Student: A tyrosine on one of the target's helices stands out at this binding site. The target is a DUF4123 domain-containing protein from Enterobacteriaceae, with this sequence: MINDMTEHMFSLQREENSRKLYVLVDGAQYERFYSDELYESKSVKSLFEHSEDRKIAFAGPWLLDITILGSDWLKKINALELKYPSVSWMLSSLAINDLVLHLNGNLKIVLPNNEIAMLRYYDPRVLIYLPDVLTKEQFQSFTTGIVAWGFLYEDEYHYII

The starting minibinder is: MIRLKNENVKYSIREQEIGGVKVKEVDISFGDKTLPLFFKVSDDESDSEKAKKAALLYLSNLS

Modelled complex:
């Protein structure tokens, strides 16, 4: 049975055919669960591979185009999210490379002492509180181009938009 | 790049070693919650397999 969040995402997708269902996966939790690493393809993109964090790209955020990858991957990621806080789902009309570019632009936060830190929004334990950490204007910019963004947290599905 | 502006958000930076690899942890505190924001392997660590193991151990054990 498909959960209520995924069914809602499919409902919104049917309203506009250009919308794609993406999933953002914490690579460390994926390897923890499957004893295997994700790797890049046309439909699977590492957000860290082309950054200074490439040494740990396997354990960073991965964007998967579920619309193209299909039901086998959908089931695989559903099993993962039930075990570890590791997954969020996005509905967007952006092409995968444009969404990667947008998401990459939001991976860093500047602290008051001007140190740069990673904003780990791909971890549901961080994502759930992101609307409180960011200003309203920052959050609107952060979610630009994303129609719905939902995830499992503490056995309930939540949306930040 | 997002500049942290919320004055009710506090942060701490800790350095430690995991599996012989130096790492930086940045935690953000908001109310009674502490959120791990950042894990960075030291630039001095050239052994990519060692760095991968350290990252996996740290990230899989976050509370």
């Amino acid at each position: 049975m498909i959960n209520d969040m995924t069914e809602h995402m499919f409902s919104l997708q049917r309203e506009e055919n250009s919308r794609k269902l993406y999933v953002l996966v914490d690579g460390a939790q994926y390897e923890r669960f499957y004893s295997d690493e994700l790797y890049e393809s046309k439909s699977v993109k590492s957000l860290f591979e082309h950054s200074e964090d490439r040494k740990i790209a396997f354990a960073g955020p991965w964007l998967l185009d579920i619309t193209i990858l299909g039901s086998d991957w959908l089931k695989k990621i559903n099993a993962l999210e039930l075990k570890y806080p590791s997954v969020s789902w996005m509905l967007s009309s952006l092409a995968i490379n444009d969404l990667v570019l947008h998401l990459n632009g939001n991976l860093k936060i500047v602290l008051p002492n001007n140190e740069i830190a990673m904003l780990r929004y791909y971890d549901p334990r961080v994502l759930i509180y992101l609307p409180d950490v960011l200003t309203k204007e920052q959050f609107q910019s952060f979610t630009t181009g994303i129609v719905a963004w939902g995830f499992l947290y503490e056995d309930e599905y939540h949306y930040i938009i | 790049m997002i500049r942290l502006k919320n004055e009710n958000v506090k942060y701490s930076i800790r350095e430690q070693e995991i599996g012989g690899v130096k790492v930086k942890e940045v935690d953000i505190s908001f109310g009674d919650k502490t959120l791990p924001l950042f894990f960075k392997v030291s630039d001095d660590e050239s052994d990519s397999e060692k760095a991968k193991k350290a990252a996996l151990l740290y990230l899989s054990n976050l509370s």

What meets that tyrosine?

Tutor: Binder residues K33 and L35 rest against it, at target position Y129. All structures and binding effects here are computed, not measured in a laboratory.

Student: Take Y11E/F30H/D43E. Y11 lies against target L111, P112 and N113, F30 touches target D132, and D43 grazes target K55. How does it fare?

Tutor: It is predicted to destabilize the complex, so the starting design stays. E11 keeps its neighbors and adds a hydrogen bond to target N113, H30 bonds to the backbone of target D132, and E43 has no steady partner. The new bonds may not repay trading two aromatic rings for more polar groups.

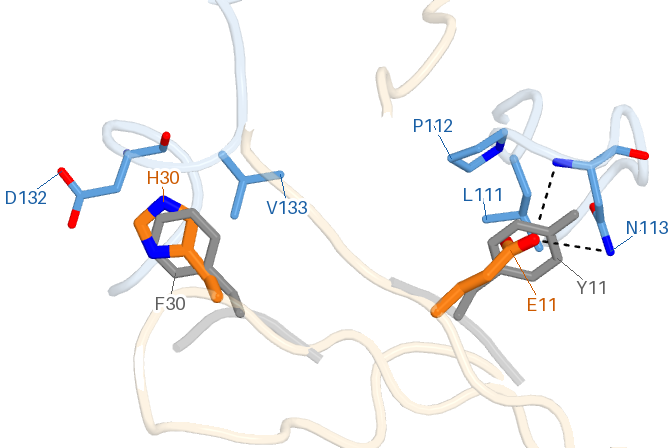
Y11E and F30H near target L111, P112, N113, D132 and V133, with old side chains gray, new ones orange and target residues blue. The close-ups each come from a single predicted structure, whose polar contacts are dashed; the text goes by what most predictions agree on, which may be fewer bonds.

Student: In L4K/N6L/P36E, L4 starts against target I109 and P112, N6 bonds to the backbone of target D132, and P36 skims target R120 and V126.

Tutor: This is predicted to be harmless but no improvement, and it is not kept. K4 hydrogen-bonds to target N106, L6 takes over the contact with target I109, and the backbone of E36 bonds to target R120. Gains and losses seem to cancel.

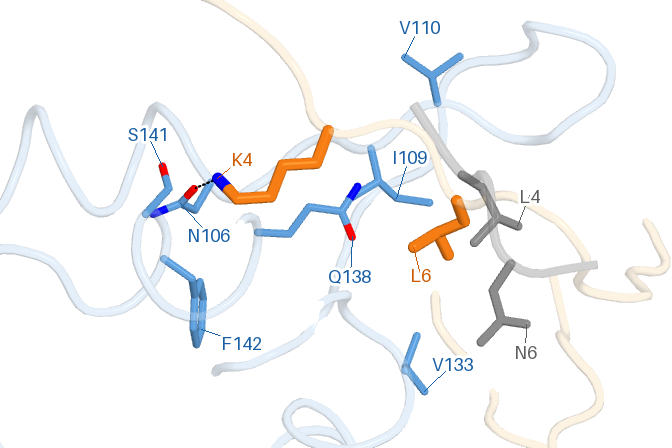
L4K and N6L near target N106, I109, V110 and V133, with the old binder overlaid on the new pose.

Student: What about M1G/K24Y/L37I? M1 covers target K108, V110 and I116, K24 forms a salt bridge with target E115, and L37 touches target L119.

Tutor: Predicted stability is about unchanged, so we keep the start. G1 and Y24 make little contact, while I37 retains target L119 and pairs its backbone with target R120. Isoleucine favors strands, which may offset the losses.

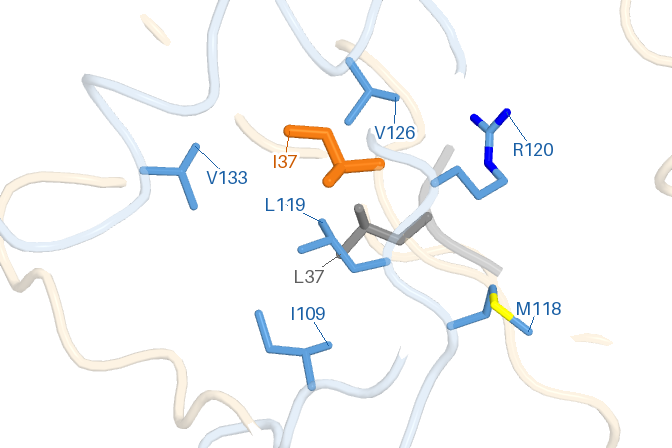
L37I beside target M118, L119 and R120.

Student: P36T/A51F/S63N changes light contacts: P36 with target R120 and V126, A51 with target I56, and S63 with target R125.

Tutor: The mutant is predicted to stabilize the complex and becomes the best design so far. F51 packs against target K55 and I56, the backbones of T36 and N63 bond to target R120, and binder F38 pairs backbones with target M118. Removing proline frees a backbone NH and may ease strand pairing, while phenylalanine offers more nonpolar surface than alanine. No edit can be credited alone.

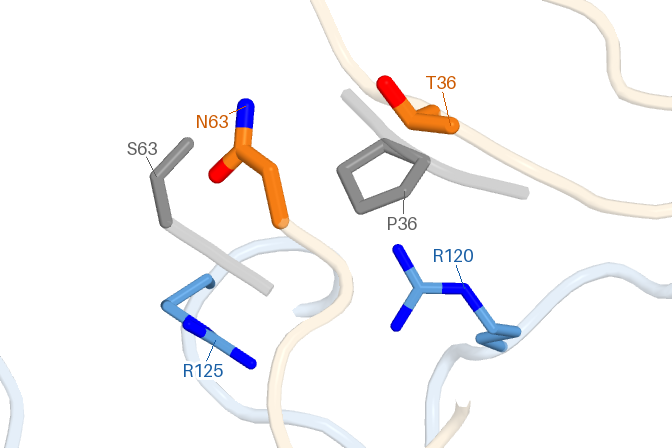
P36T and S63N with target R120 and R125.

Student: On that design comes K5E/F39I. K5 brushes target T135 and Q138, and F39 now sits against target L111, E115, I116 and A117.

Tutor: The pair is predicted to be very helpful and is carried forward as the best design so far. E5 still only brushes the target. I39 keeps target E115, I116 and A117, while binder I13 reaches target L111, and binder N6 and V9 engage target V133. A compact hydrophobe may let its neighbors settle closer, though the charge reversal could also contribute.

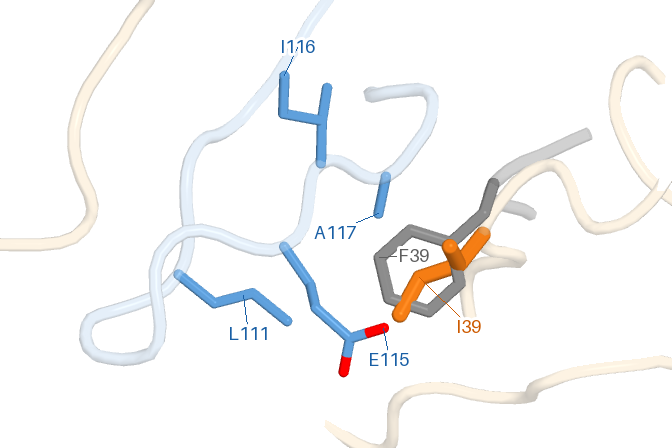
F39I among target L111, E115, I116 and A117.

Student: And L35I/L59D? L35 now touches target V126, and L59 nestles among target F48, I56, A59 and M118.

Tutor: That is predicted to be harmful, and we drop it. I35 adds target Y129, but D59 leaves the hydrophobic cluster and hydrogen-bonds to target Q29. A charged carboxylate is probably a poor replacement for leucine in such nonpolar surroundings.

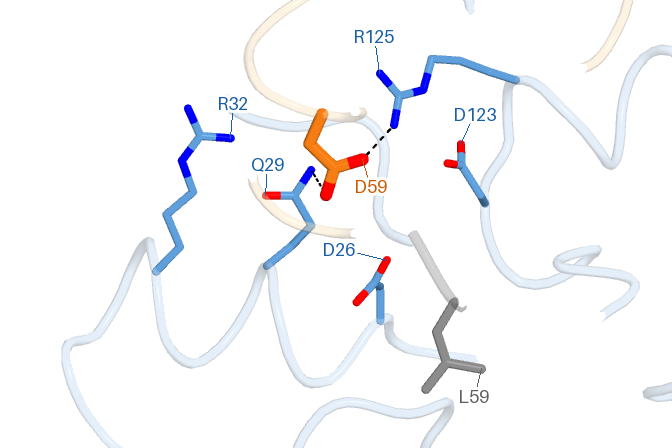
L59D near target D26, Q29, D123 and R125, with the old binder overlaid on the new pose.

Student: D44E/K52R/L59D combines that same leucine replacement with edits at two residues lacking steady target contacts.

Tutor: It too is predicted to destabilize the complex. E44 stays free, and R52 reaches target I56 and F58. D59 forms a salt bridge with target R125 but sits near the acidic target D26 and D123, so repulsion may add to the cost of lost packing.

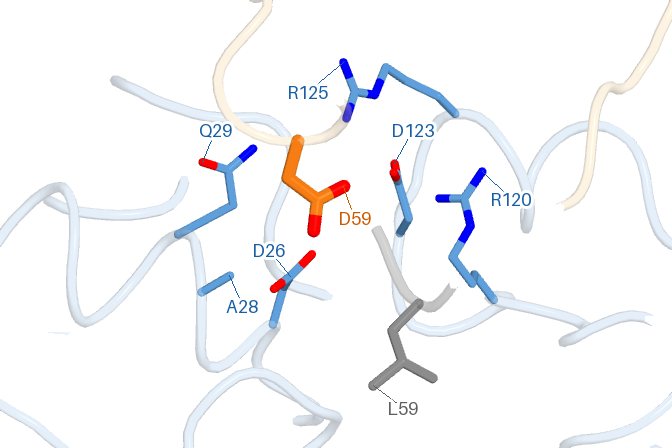
L59D near target D26, Q29, D123 and R125, with the old binder superimposed on the new pose.

Student: How about L35I/D47K/L59D? L35 meets target V126, L59 fills its cluster, and D47 has no regular partner.

Tutor: The combination is predicted to be harmful. I35 adds target Y129, K47 finds nothing, and D59 again lies between target R125 and the two aspartates. L59D is common to these three mutants, making it the likely cause, although it never appears alone.

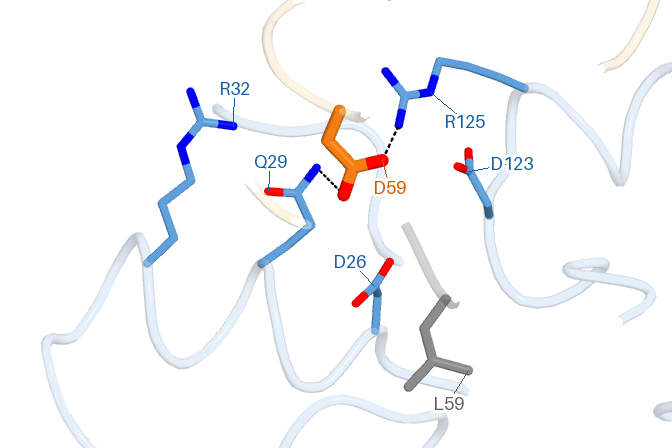
L59D with target D26, R32, D123 and R125, the old binder laid over the new pose.

Student: Consider I2V/N61F. I2 touches target N106 and L134 and pairs its backbone with target K108 and V110. N61 rests on target R125 and bonds to it through the backbone.

Tutor: These edits are predicted to destabilize the complex. V2 keeps the pairing but exchanges target N106 for I109, and F61 hardly reaches target R125. The shorter valine or the lost hydrogen bond could be responsible.

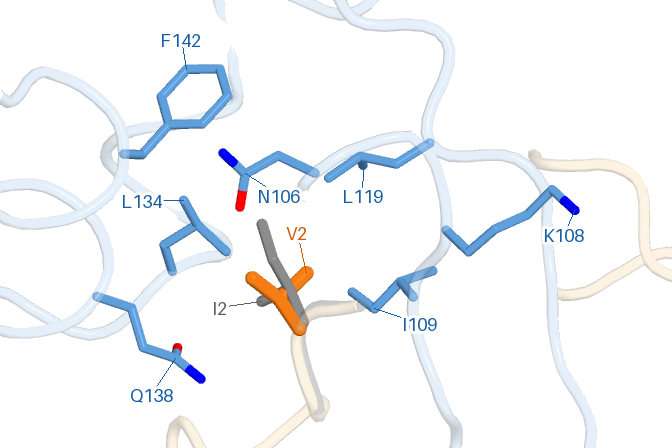
I2V near target N106, K108, I109 and L134.

Student: In N6R/V9H/L62Q, N6 bonds to the backbone of target D132 and V133, V9 touches target V133, and L62 lies on target A28, Q29 and R32.

Tutor: This one is predicted to be very harmful. H9 keeps target V133 and bonds to its backbone, but R6 shifts to target P112, and Q62 only grazes target R125. Giving up both the asparagine's bonds and the leucine's packing probably outweighs the gain.

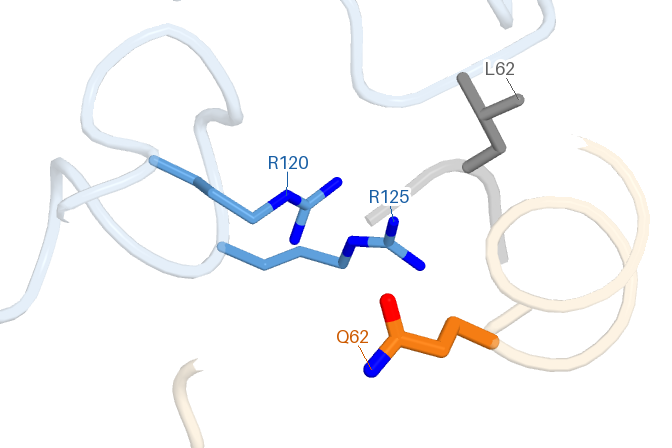
L62Q near target R120 and R125, with the old binder overlaid on the new pose.

Student: N6L/F38Q/I39T also replaces that asparagine. F38 pairs backbones with target M118, and I39 covers target E115, I116 and A117.

Tutor: The mutant is predicted to destabilize the complex greatly. L6 packs on target I109 and V133, and Q38 keeps its pairing and adds a bond to target R120, but T39 scarcely makes contact. Threonine may be too small and polar here. N6L was tolerated earlier, though in a different background.

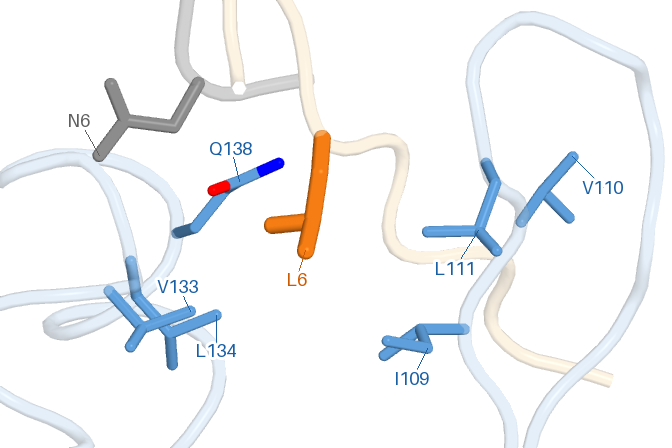
N6L near target I109, V110 and V133, with the old binder superimposed on the new pose.

Student: What of N6E/L35E/A55R? N6 has its bonds to target D132 and V133, L35 touches target V126, and A55 touches target I56.

Tutor: Together they are predicted to be highly harmful. E6 moves to target P112, E35 moves to target R125 and Y129, and R55 has no lasting contact. Glutamate cannot donate hydrogen bonds as asparagine does, and charges likely suit the two nonpolar spots poorly.

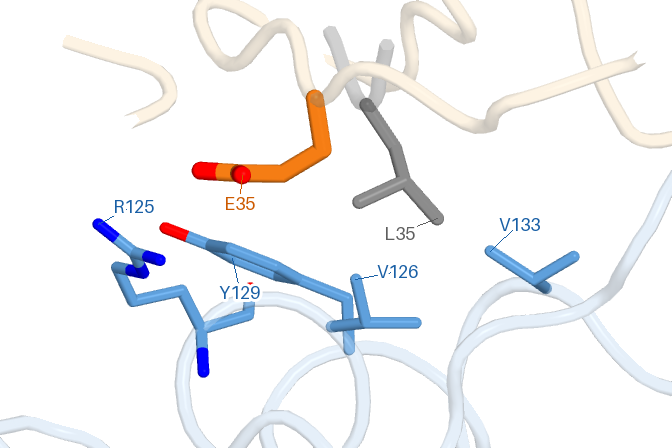
L35E near target R125, V126 and Y129.

Student: Then I2V/L56N/Y58F. I2 touches target N106 and L134, L56 skims target A28 and A59, and Y58 leans on target I56 and M118.

Tutor: It is predicted to destabilize the complex sharply. V2 trades both neighbors for target I109, N56 remains peripheral, and F58 loses steady contact. The tyrosine hydroxyl may help position the ring, and asparagine, a poor helix former, may weaken the binder's helix.

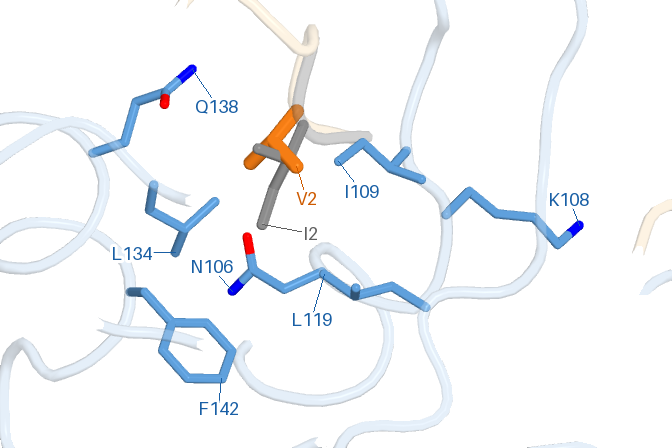
I2V with target N106, I109 and L134.

Student: Y11W/L35Y enlarges two residues. Y11 sits on target L111 and P112 and bonds to the backbone of target N113, while L35 contacts target V126.

Tutor: The pair is predicted to be very harmful. W11 keeps the packing but lacks the bond, and Y35 has no steady partner. Binder F30 also loses target Y129, which suggests the added bulk disturbs nearby packing.

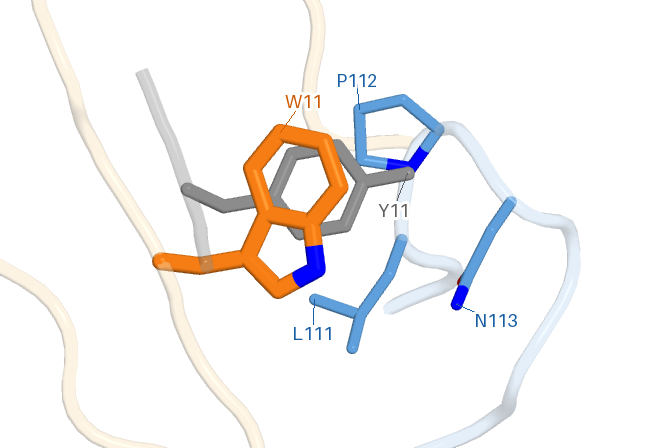
Y11W beside target L111, P112 and N113.

Student: With V9S/V26L, the starting contacts are V9 on target V133 and V26 on target L111.

Tutor: This is predicted to destabilize the complex strongly. S9 loses its contact, while L26 still meets target L111. Serine offers little nonpolar surface and leucine favors strands less than valine, but the contacts do not fully explain so large an effect.

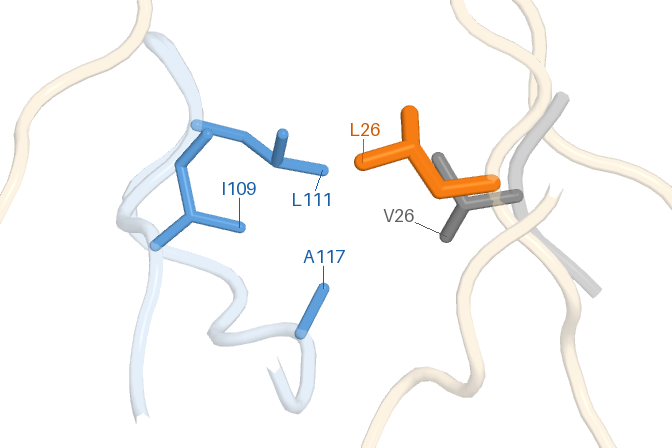
V26L near target I109, L111 and A117.

Student: And E5D/Y58F/N63D? E5 brushes target T135 and Q138, Y58 rests on target I56 and M118, and the backbone of N63 now bonds to target R125.

Tutor: The set is predicted to be harmful. D5 gains a hydrogen bond to target Q138, but D63 lets go and F58 barely reaches the target. The ring loses its packing in both Y58F mutants, again hinting at a role for the hydroxyl.

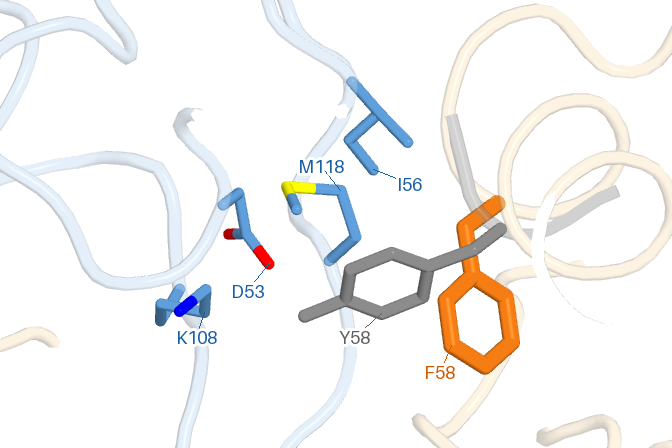
Y58F near target D53, I56 and M118.

Student: What happens with I2F/F30L? I2 has target N106 and L134 plus its backbone pairing, and F30 spans target Y129, D132 and V133.

Tutor: These edits are predicted to destabilize the complex greatly. F2 also reaches target Q138 and F142 but loses the pairing with target K108. L30 keeps the same neighbors, while binder N6, V9 and I28 lose target V133. The larger F2 may displace the binder's N-terminal segment, or L30 may support the surrounding packing less well.

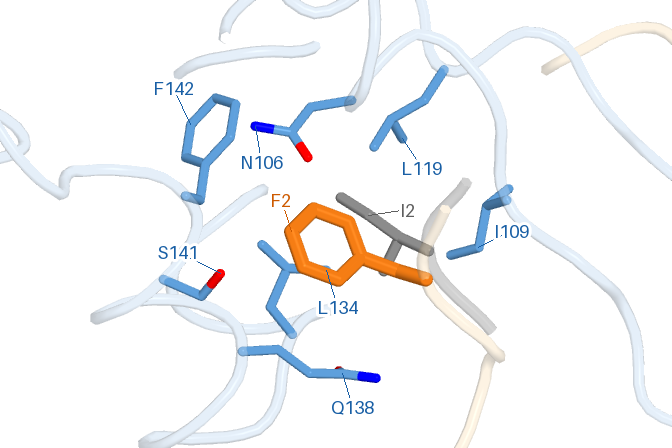
I2F among target N106, L134, Q138 and F142.

Student: Which design is best overall?

Tutor: The one carrying K5E/F39I and P36T/A51F/S63N, predicted to form a much more stable complex than the start: MIRLENENVKYSIREQEIGGVKVKEVDISFGDKTLTLFIKVSDDESDSEKFKKAALLYLSNLN

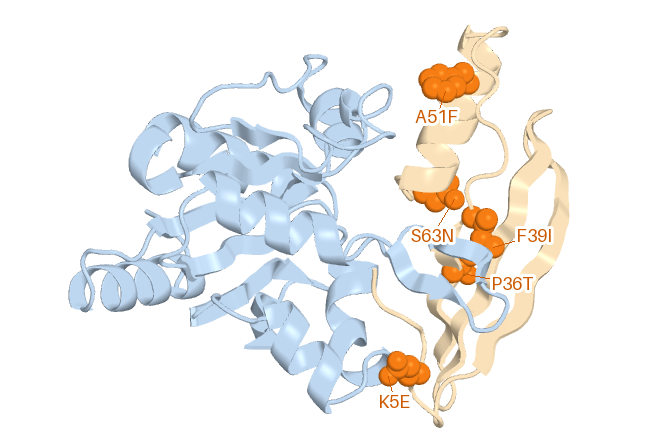
The final complex, with the target pale blue, the binder pale orange and side chains that differ from the start as orange spheres.

Student: What does this target want from a binder?

Tutor: The predictions favor backbone hydrogen bonds along its strands, supported by well-sized hydrophobic side chains. Binder I2 and L4 pair with target V110, F38 pairs with target M118, and T36 bonds to target R120. Compact I39 suits target I116 and A117. Around target V133, the preferred set is hydrogen-bonding N6 with nonpolar V9 and F30, while L35 covers target V126 and Y11 meets target L111 and P112. F51, Y58 and L59 gather around target I56, and L62 covers target A28.

The predictions disfavor charge at binder positions 6, 35 and 55, aspartate at 59, polar replacements at 39 and 62, resizing I2, and removing the hydroxyl of Y58. Every mutant combines edits, so these single-position preferences remain inferences.